An antibody Fv against a phage tail tube assembly chaperone

The target is a phage tail tube assembly chaperone from Limosilactobacillus, possibly just one domain of the protein.

Target sequence: MEIYVKLFDKKFNVNVTNKVFRETMLAQKAFAEMNNTAGKSDAEIFDTSIAANKQAVNYLKDTLKLTKKQTDALDNMDFDETMSTANYVCYRAMGMSDEQIEAEKEKVAEDPKK

Starting Fv: VH: QVQLQQSGAEVKKPGESLKISCEASGYFFRKNYIGWVRQMPGKGLEWMGIININKGKTRYSPPFQGQVTITADRSITTAYLEWSSLKASDTAMYYCARAQVLFSNQSYDPWGQGTLVTVSS VL: DIQMTQSPDSLAVSLGERATINCESSQTLRLGRMPFSYLAWYQQKPGQPPKLLISWGDLRQSGVPDRFSGSGSGTSFTLTISSLQAEDVAVYYCQQSLSGVVTFGQGTRLEIK

The two are predicted to dock like this:
Amino acid sequence: MEIYVKLFDKKFNVNVTNKVFRETMLAQKAFAEMNNTAGKSDAEIFDTSIAANKQAVNYLKDTLKLTKKQTDALDNMDFDETMSTANYVCYRAMGMSDEQIEAEKEKVAEDPKK
Amino acid sequence: QVQLQQSGAEVKKPGESLKISCEASGYFFRKNYIGWVRQMPGKGLEWMGIININKGKTRYSPPFQGQVTITADRSITTAYLEWSSLKASDTAMYYCARAQVLFSNQSYDPWGQGTLVTVSS
Amino acid sequence: DIQMTQSPDSLAVSLGERATINCESSQTLRLGRMPFSYLAWYQQKPGQPPKLLISWGDLRQSGVPDRFSGSGSGTSFTLTISSLQAEDVAVYYCQQSLSGVVTFGQGTRLEIK
Repeated sequence: MEIYVKLFDKKFNVNVTNKVFRETMLAQKAFAEMNNTAGKSDAEIFDTSIAANKQAVNYLKDTLKLTKKQTDALDNMDFDETMSTANYVCYRAMGMSDEQIEAEKEKVAEDPKK
Repeated sequence: QVQLQQSGAEVKKPGESLKISCEASGYFFRKNYIGWVRQMPGKGLEWMGIININKGKTRYSPPFQGQVTITADRSITTAYLEWSSLKASDTAMYYCARAQVLFSNQSYDPWGQGTLVTVSS
Repeated sequence: DIQMTQSPDSLAVSLGERATINCESSQTLRLGRMPFSYLAWYQQKPGQPPKLLISWGDLRQSGVPDRFSGSGSGTSFTLTISSLQAEDVAVYYCQQSLSGVVTFGQGTRLEIK
């Protein structure tokens, strides 16, 4: 499947094998865990956020087959934009279209696309 | 530790206006969403709506659309629930809760302590 | 809107025994091929606000004892307490968020037999 990734302004070929599907499910579970803040100290929340970011970077690297240059560039990119991009790739890998993803975002109090 | 502190209990008369508050404190590194939930005496939980504190954008449950106004003050990480004209049927406990939003899924943690609103006839 | 129906309305379970609470939705809570259900479980003790126990159908929240588990998919979901403790006396609610309008089940009251 061909996916346009805004973060890199580039199209990537993603072959959704059983491995990619499993990695996508694991990434989604890890991102859900980042929101699990009950009873955690500020330090624990920071540690969880760092771990989730590392997972997002590794997921993007492996799934998009990023070059070393592209991977290194992630260190200079915005945290929220990186996490959003990893989620977007997950949703596309699970078979959602861009139109379906946008429609889902509108169900929650999110900013308009612009 | 994330905490939500609600304004104190209110005793009002029908027709009066009211604005109750929910102040979020603790660690917040991401977009903040606050939802409001009504619990009438002896009844279950009713979702009223949600606000993105950072952007001010809202979504309401249909029965509450046009009946209440949810607003926020981003500078003090506070959400508000407002009635222009209270009814006796508005007597309830009102909770705010932080929405954990991933994609379009919402789950709520932590919750405020609740604000009891009594509207006497 | 998606209606959420819990069963039973109340139950009594002996200490150390298994408690099972069911929740049914009027339509599927799975979005396409997503691996998760848009379902959460809450515990509300007398005089207290609700507390999130389970998100995404089966993801136990931090600080929640491992005797609590969520299962099910599609339209049928279960909260299980494997070995009931005295502090588990509460009203339990399921909640969906798939439609963008959140709805709760009517609640299930759990007591010690």

The site combines helical surfaces, including F21 to N35 and Y91 to V108, with the target's N36 to K40 loop and its charged C-terminal tail. Numbering runs sequentially along each chain rather than following an antibody scheme. All structures here are computed, and every binding outcome is a prediction from a modeled interface, not a measurement. The best design so far, the template, is the parent and comparison for each trial.

Trial 1 is heavy R98S + light L59S. Heavy R98 hydrogen-bonds to target T37, and light L59 rests on target A32. The pair is predicted to impair binding severely, and the Fv no longer docks reliably. Serine may be too short for either contact, though the two effects cannot be separated.

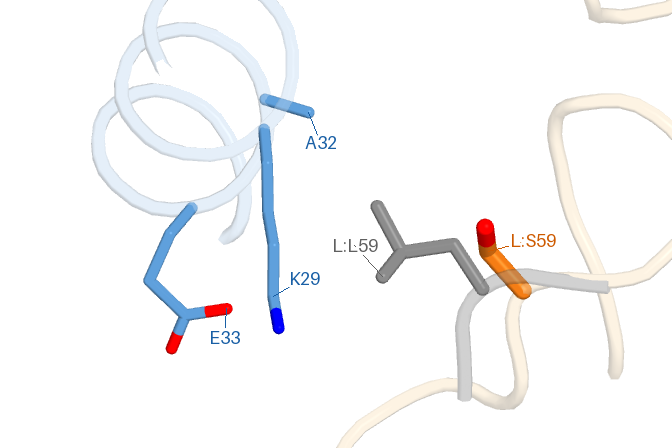
Light L59S near target K29, A32 and E33, with the old side chain gray, the new one orange and target residues blue. In every panel, a dashed line is a polar contact in that particular model; some don't hold up in repeat predictions, and the text doesn't count them.

Trial 2 tries heavy Q100E + light S99R. Heavy Q100 lies against target N35 and hydrogen-bonds to its backbone, while light S99 grazes target K107. Binding is predicted to be greatly impaired, with no dependable placement of the Fv. Glutamate lacks glutamine's side-chain hydrogen-bond donor, and arginine puts positive charge beside a lysine; either could be responsible.

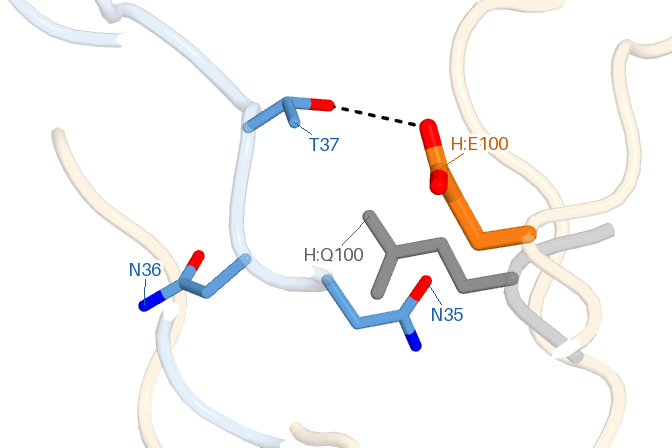
Heavy Q100E beside target N35, N36 and T37.

Trial 3 makes heavy Q100Y + S104K + D109L. Besides the contact of Q100 with target N35, this involves S104, which hydrogen-bonds to target E104, and D109, which sits against target A38. The combination is predicted to impair binding sharply, leaving the complex uncertain. Larger side chains may not fit these close contacts, even with a lysine offered to a glutamate.

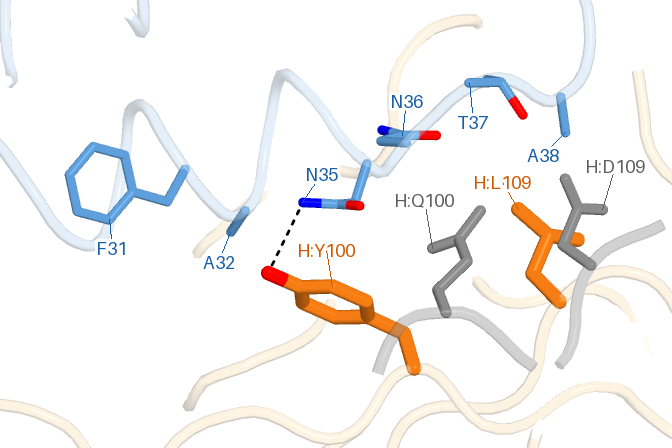
Heavy Q100Y and D109L with target F31, A32 and N35 to A38.

Trial 4 pairs heavy R59Y + light S99W. Both original residues meet target K107, the arginine through packing and a backbone hydrogen bond, the serine only lightly. A large impairment of binding is predicted, again without a trustworthy arrangement of the chains. Two aromatic rings might crowd this spot.

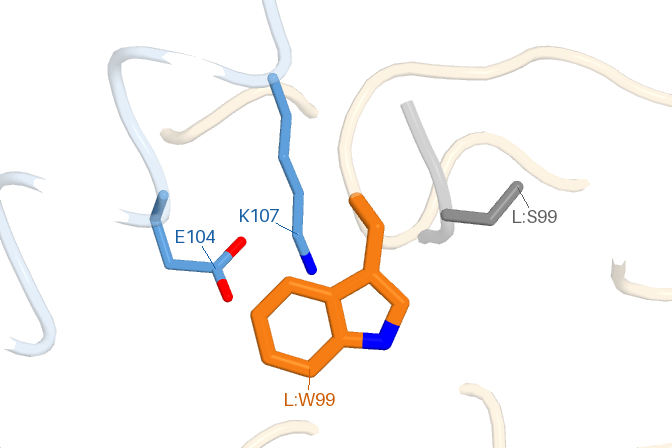
Light S99W, overlaid on the template's pose, near target E104 and K107.

Trial 5 is a single substitution, heavy L102H, in CDR-H3, where leucine lies against target F31 and A32. It is predicted to improve binding and becomes the template. Histidine keeps both contacts and adds a hydrogen bond to target Q28, although heavy F29 loses target S49 and light L31 loses target M96. The ring probably suits this spot because it offers both a packing surface and a polar nitrogen.

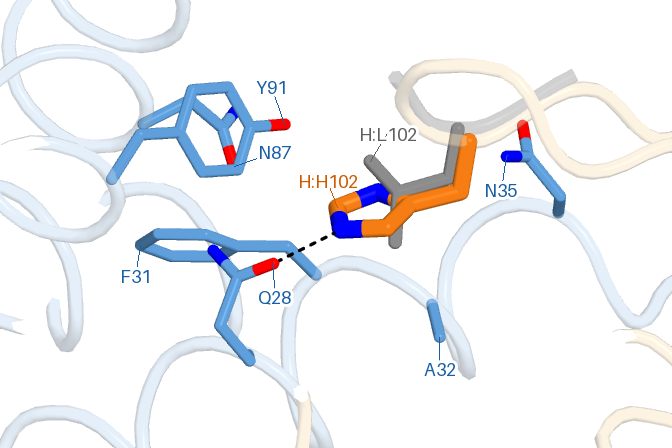
Heavy L102H among target Q28, F31, A32, N35, N87 and Y91.

Trial 6 makes heavy R59Y alone, replacing the CDR-H2 arginine that engages target K107. This is predicted to impair binding severely, and no reliable docking emerges. The substitution could therefore account for trial 4 by itself. Tyrosine presumably cannot reproduce arginine's flexible reach toward the target backbone.

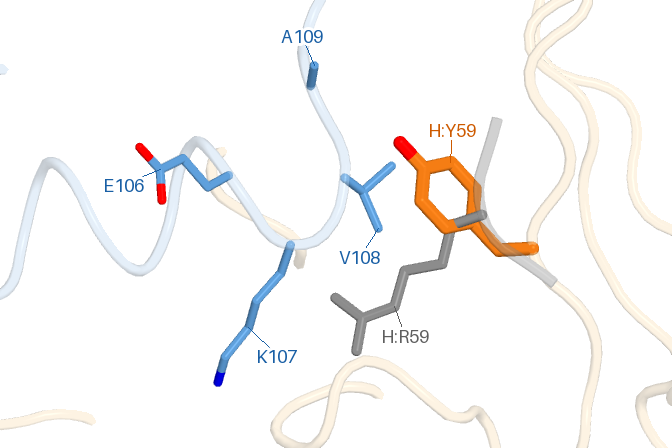
Heavy R59Y beside target E106, K107, V108 and A109.

Trial 7 combines heavy Y27W + H102A. Here Y27 contacts target I45, and H102 holds target Q28, F31 and A32. Together they are predicted to impair binding. The tryptophan settles on target F46, while alanine gives up all three histidine contacts and just brushes target N35. Emptying that spot is a plausible cause, but the tryptophan may contribute.

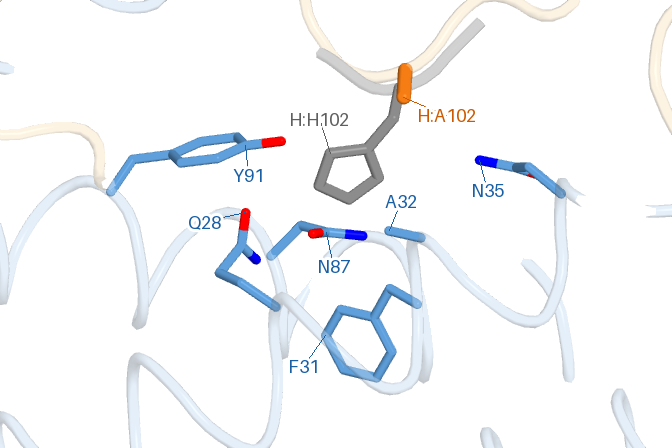
Heavy H102A among target Q28, F31, A32, N35, N87 and Y91.

Trial 8 makes heavy R98Q + F103M. R98 bonds to target T37, and F103 nestles among target Y91, M96, I101 and E104. The pair is predicted to impair binding greatly. Glutamine finds no lasting partner, and methionine shifts to target Q28, Y91 and M94. The salt bridge from heavy K31 to target E110 also disappears. Losing arginine's reach, the ring's fit in a largely hydrophobic patch, or both may unsettle the interface.

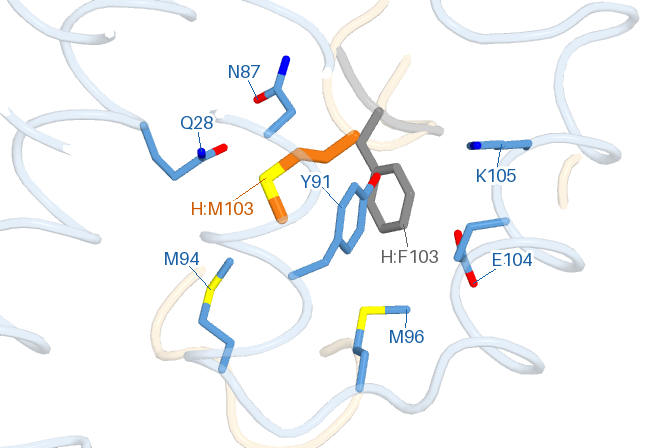
Heavy F103M with target Q28, Y91, M94, M96 and E104 among its neighbors.

Trial 9 turns to CDR-L2 with light L59F + Q61T. In this template the originals only skim target E33 and N36, respectively. The pair is predicted to improve binding and is carried forward. Phenylalanine makes glancing contacts with target K29, E33 and N36, and threonine sits against target A38. Heavy Q100 trades its hydrogen bond to the target N35 backbone for bonds to the T37 and A38 backbone, while light S62 lets go of target N36 and K40. The benefit may lie in this resettling around the target loop.

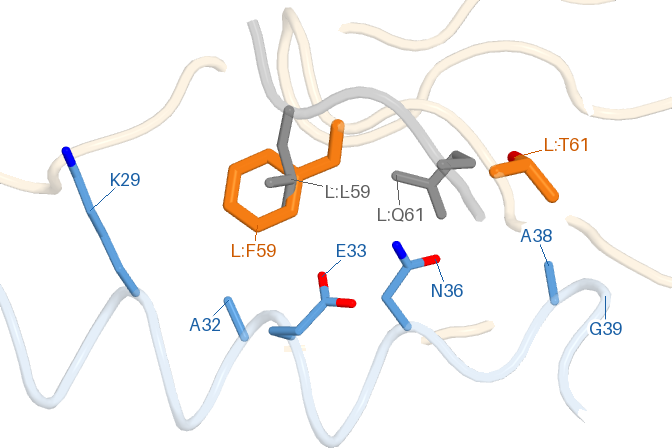
Light L59F and Q61T near target K29, A32, E33, N36, A38 and G39.

Trial 10 is heavy R98L + light S62I + light G100H. The originals bond to target T37, rest on target G39 and graze target K107, respectively. Binding is predicted to be strongly impaired. Isoleucine reaches target G39 and K40 and histidine leans on K107, but leucine makes no persistent contact, and heavy Q100 loses its bond to target A38. This is the third replacement of heavy R98 to accompany a large loss, which suggests the arginine anchors the loop, although it has not been changed alone.

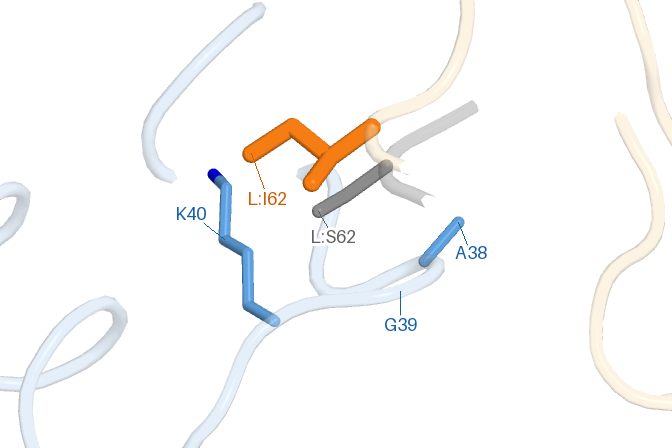
Light S62I beside target A38, G39 and K40.

Trial 11 introduces heavy F29S + K55Y. F29 contacts target T37 and I45, while K55 just reaches target D111. These substitutions are predicted to improve binding, giving a new template. Serine has no regular contact, but tyrosine lies against target D111 and P112, and heavy N52 gains a hydrogen bond to the target A109 backbone. Aromatic rings pack well against proline, so a better hold on the tail is a reasonable explanation, though neither substitution is isolated.

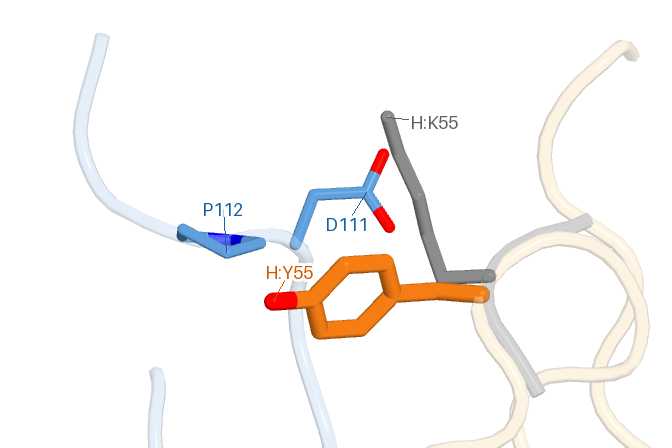
Heavy K55Y next to target D111 and P112.

Trial 12 brings together heavy N32L + light S37D + light S55V. The first two positions have no consistent target contact, and the third, in the framework, brushes target N36. The set is predicted to improve binding and is kept. Direct contacts do not explain this, since they stay essentially unchanged. Elsewhere some contacts go and others appear, including a backbone hydrogen bond from heavy V101 to target N35 and packing of light R33 on target M94, so the effect may come through the shape of the binder's loops.

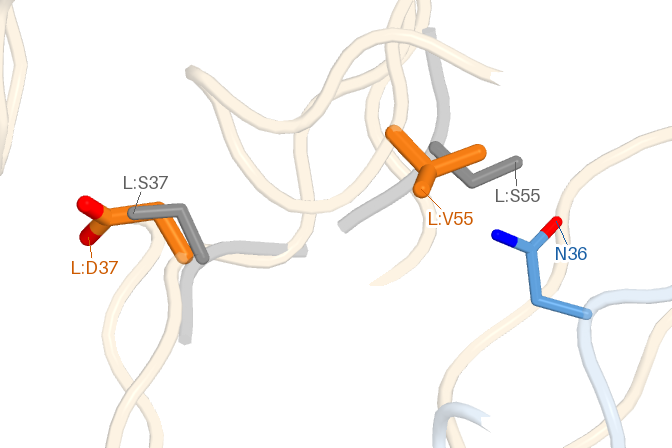
Light S55V and S37D with target N36.

Trial 13 tests light S62I alone, where serine now lies against target G39 and K40. Binding is predicted to stay about the same, and the template keeps serine. Isoleucine touches the same two residues, so its extra bulk seems to add little. Although the template has changed, this points to heavy R98L or light G100H as the trouble in trial 10.

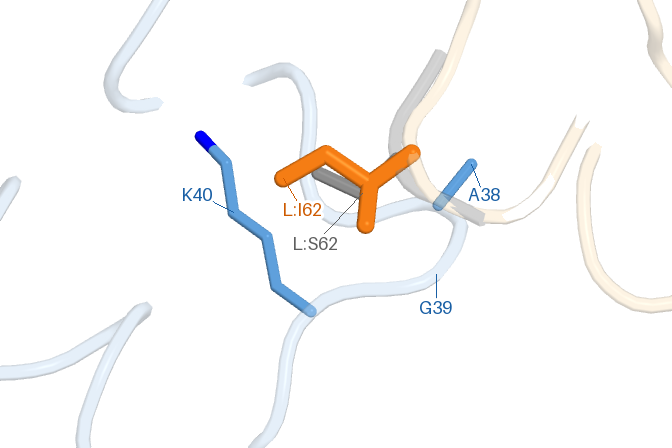
Light S62I against target A38, G39 and K40.

Trial 14 makes heavy Y27E + light V55F. The tyrosine rests on target F46, and the valine lightly meets target N36. The pair is predicted to impair binding severely. Glutamate loses touch with the target, while phenylalanine presses on N36 and heavy Q100 loses its hydrogen bond to that residue. A charge facing a hydrophobic patch and crowding at the loop are both plausible causes.

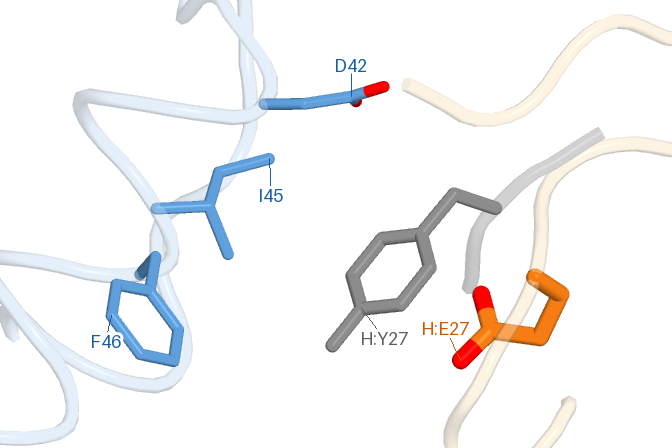
Heavy Y27E near target D42, I45 and F46.

The best design is the template from trial 12, carrying heavy F29S + N32L + K55Y + L102H and light S37D + S55V + L59F + Q61T. It is predicted to bind far better than the starting Fv, with a confidently modeled interface.

Final Fv: VH: QVQLQQSGAEVKKPGESLKISCEASGYFSRKLYIGWVRQMPGKGLEWMGIININYGKTRYSPPFQGQVTITADRSITTAYLEWSSLKASDTAMYYCARAQVHFSNQSYDPWGQGTLVTVSS VL: DIQMTQSPDSLAVSLGERATINCESSQTLRLGRMPFDYLAWYQQKPGQPPKLLIVWGDFRTSGVPDRFSGSGSGTSFTLTISSLQAEDVAVYYCQQSLSGVVTFGQGTRLEIK

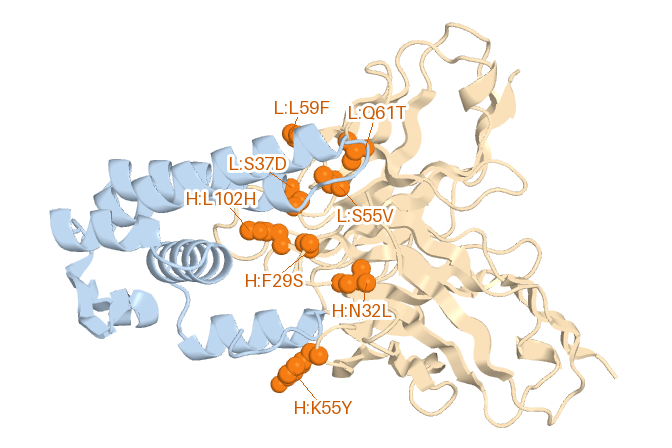
The final complex, with the target pale blue, the binder pale orange and the substituted side chains as orange spheres.

The predictions favor a binder that packs against this target's helices and hydrogen-bonds to its N36 to K40 loop. The clearest preferences, from single substitutions, are histidine over leucine at heavy 102, beside target Q28, F31 and A32, and arginine over tyrosine at heavy 59, beside target K107. Combined substitutions suggest keeping heavy R98 and Q100 as hydrogen-bond donors to the loop, with aromatic rings at heavy 103 for the Y91, M96 and I101 patch, heavy 27 for F46 and heavy 55 for P112. Light F59 and T61 are favored as a pair, and light 62 tolerates serine or isoleucine. The modeled losses argue against shortening heavy R98, putting an acid at heavy 27 or 100, and adding bulk at heavy 100 or light 55, 99 or 100, though each of these was tried only alongside other substitutions.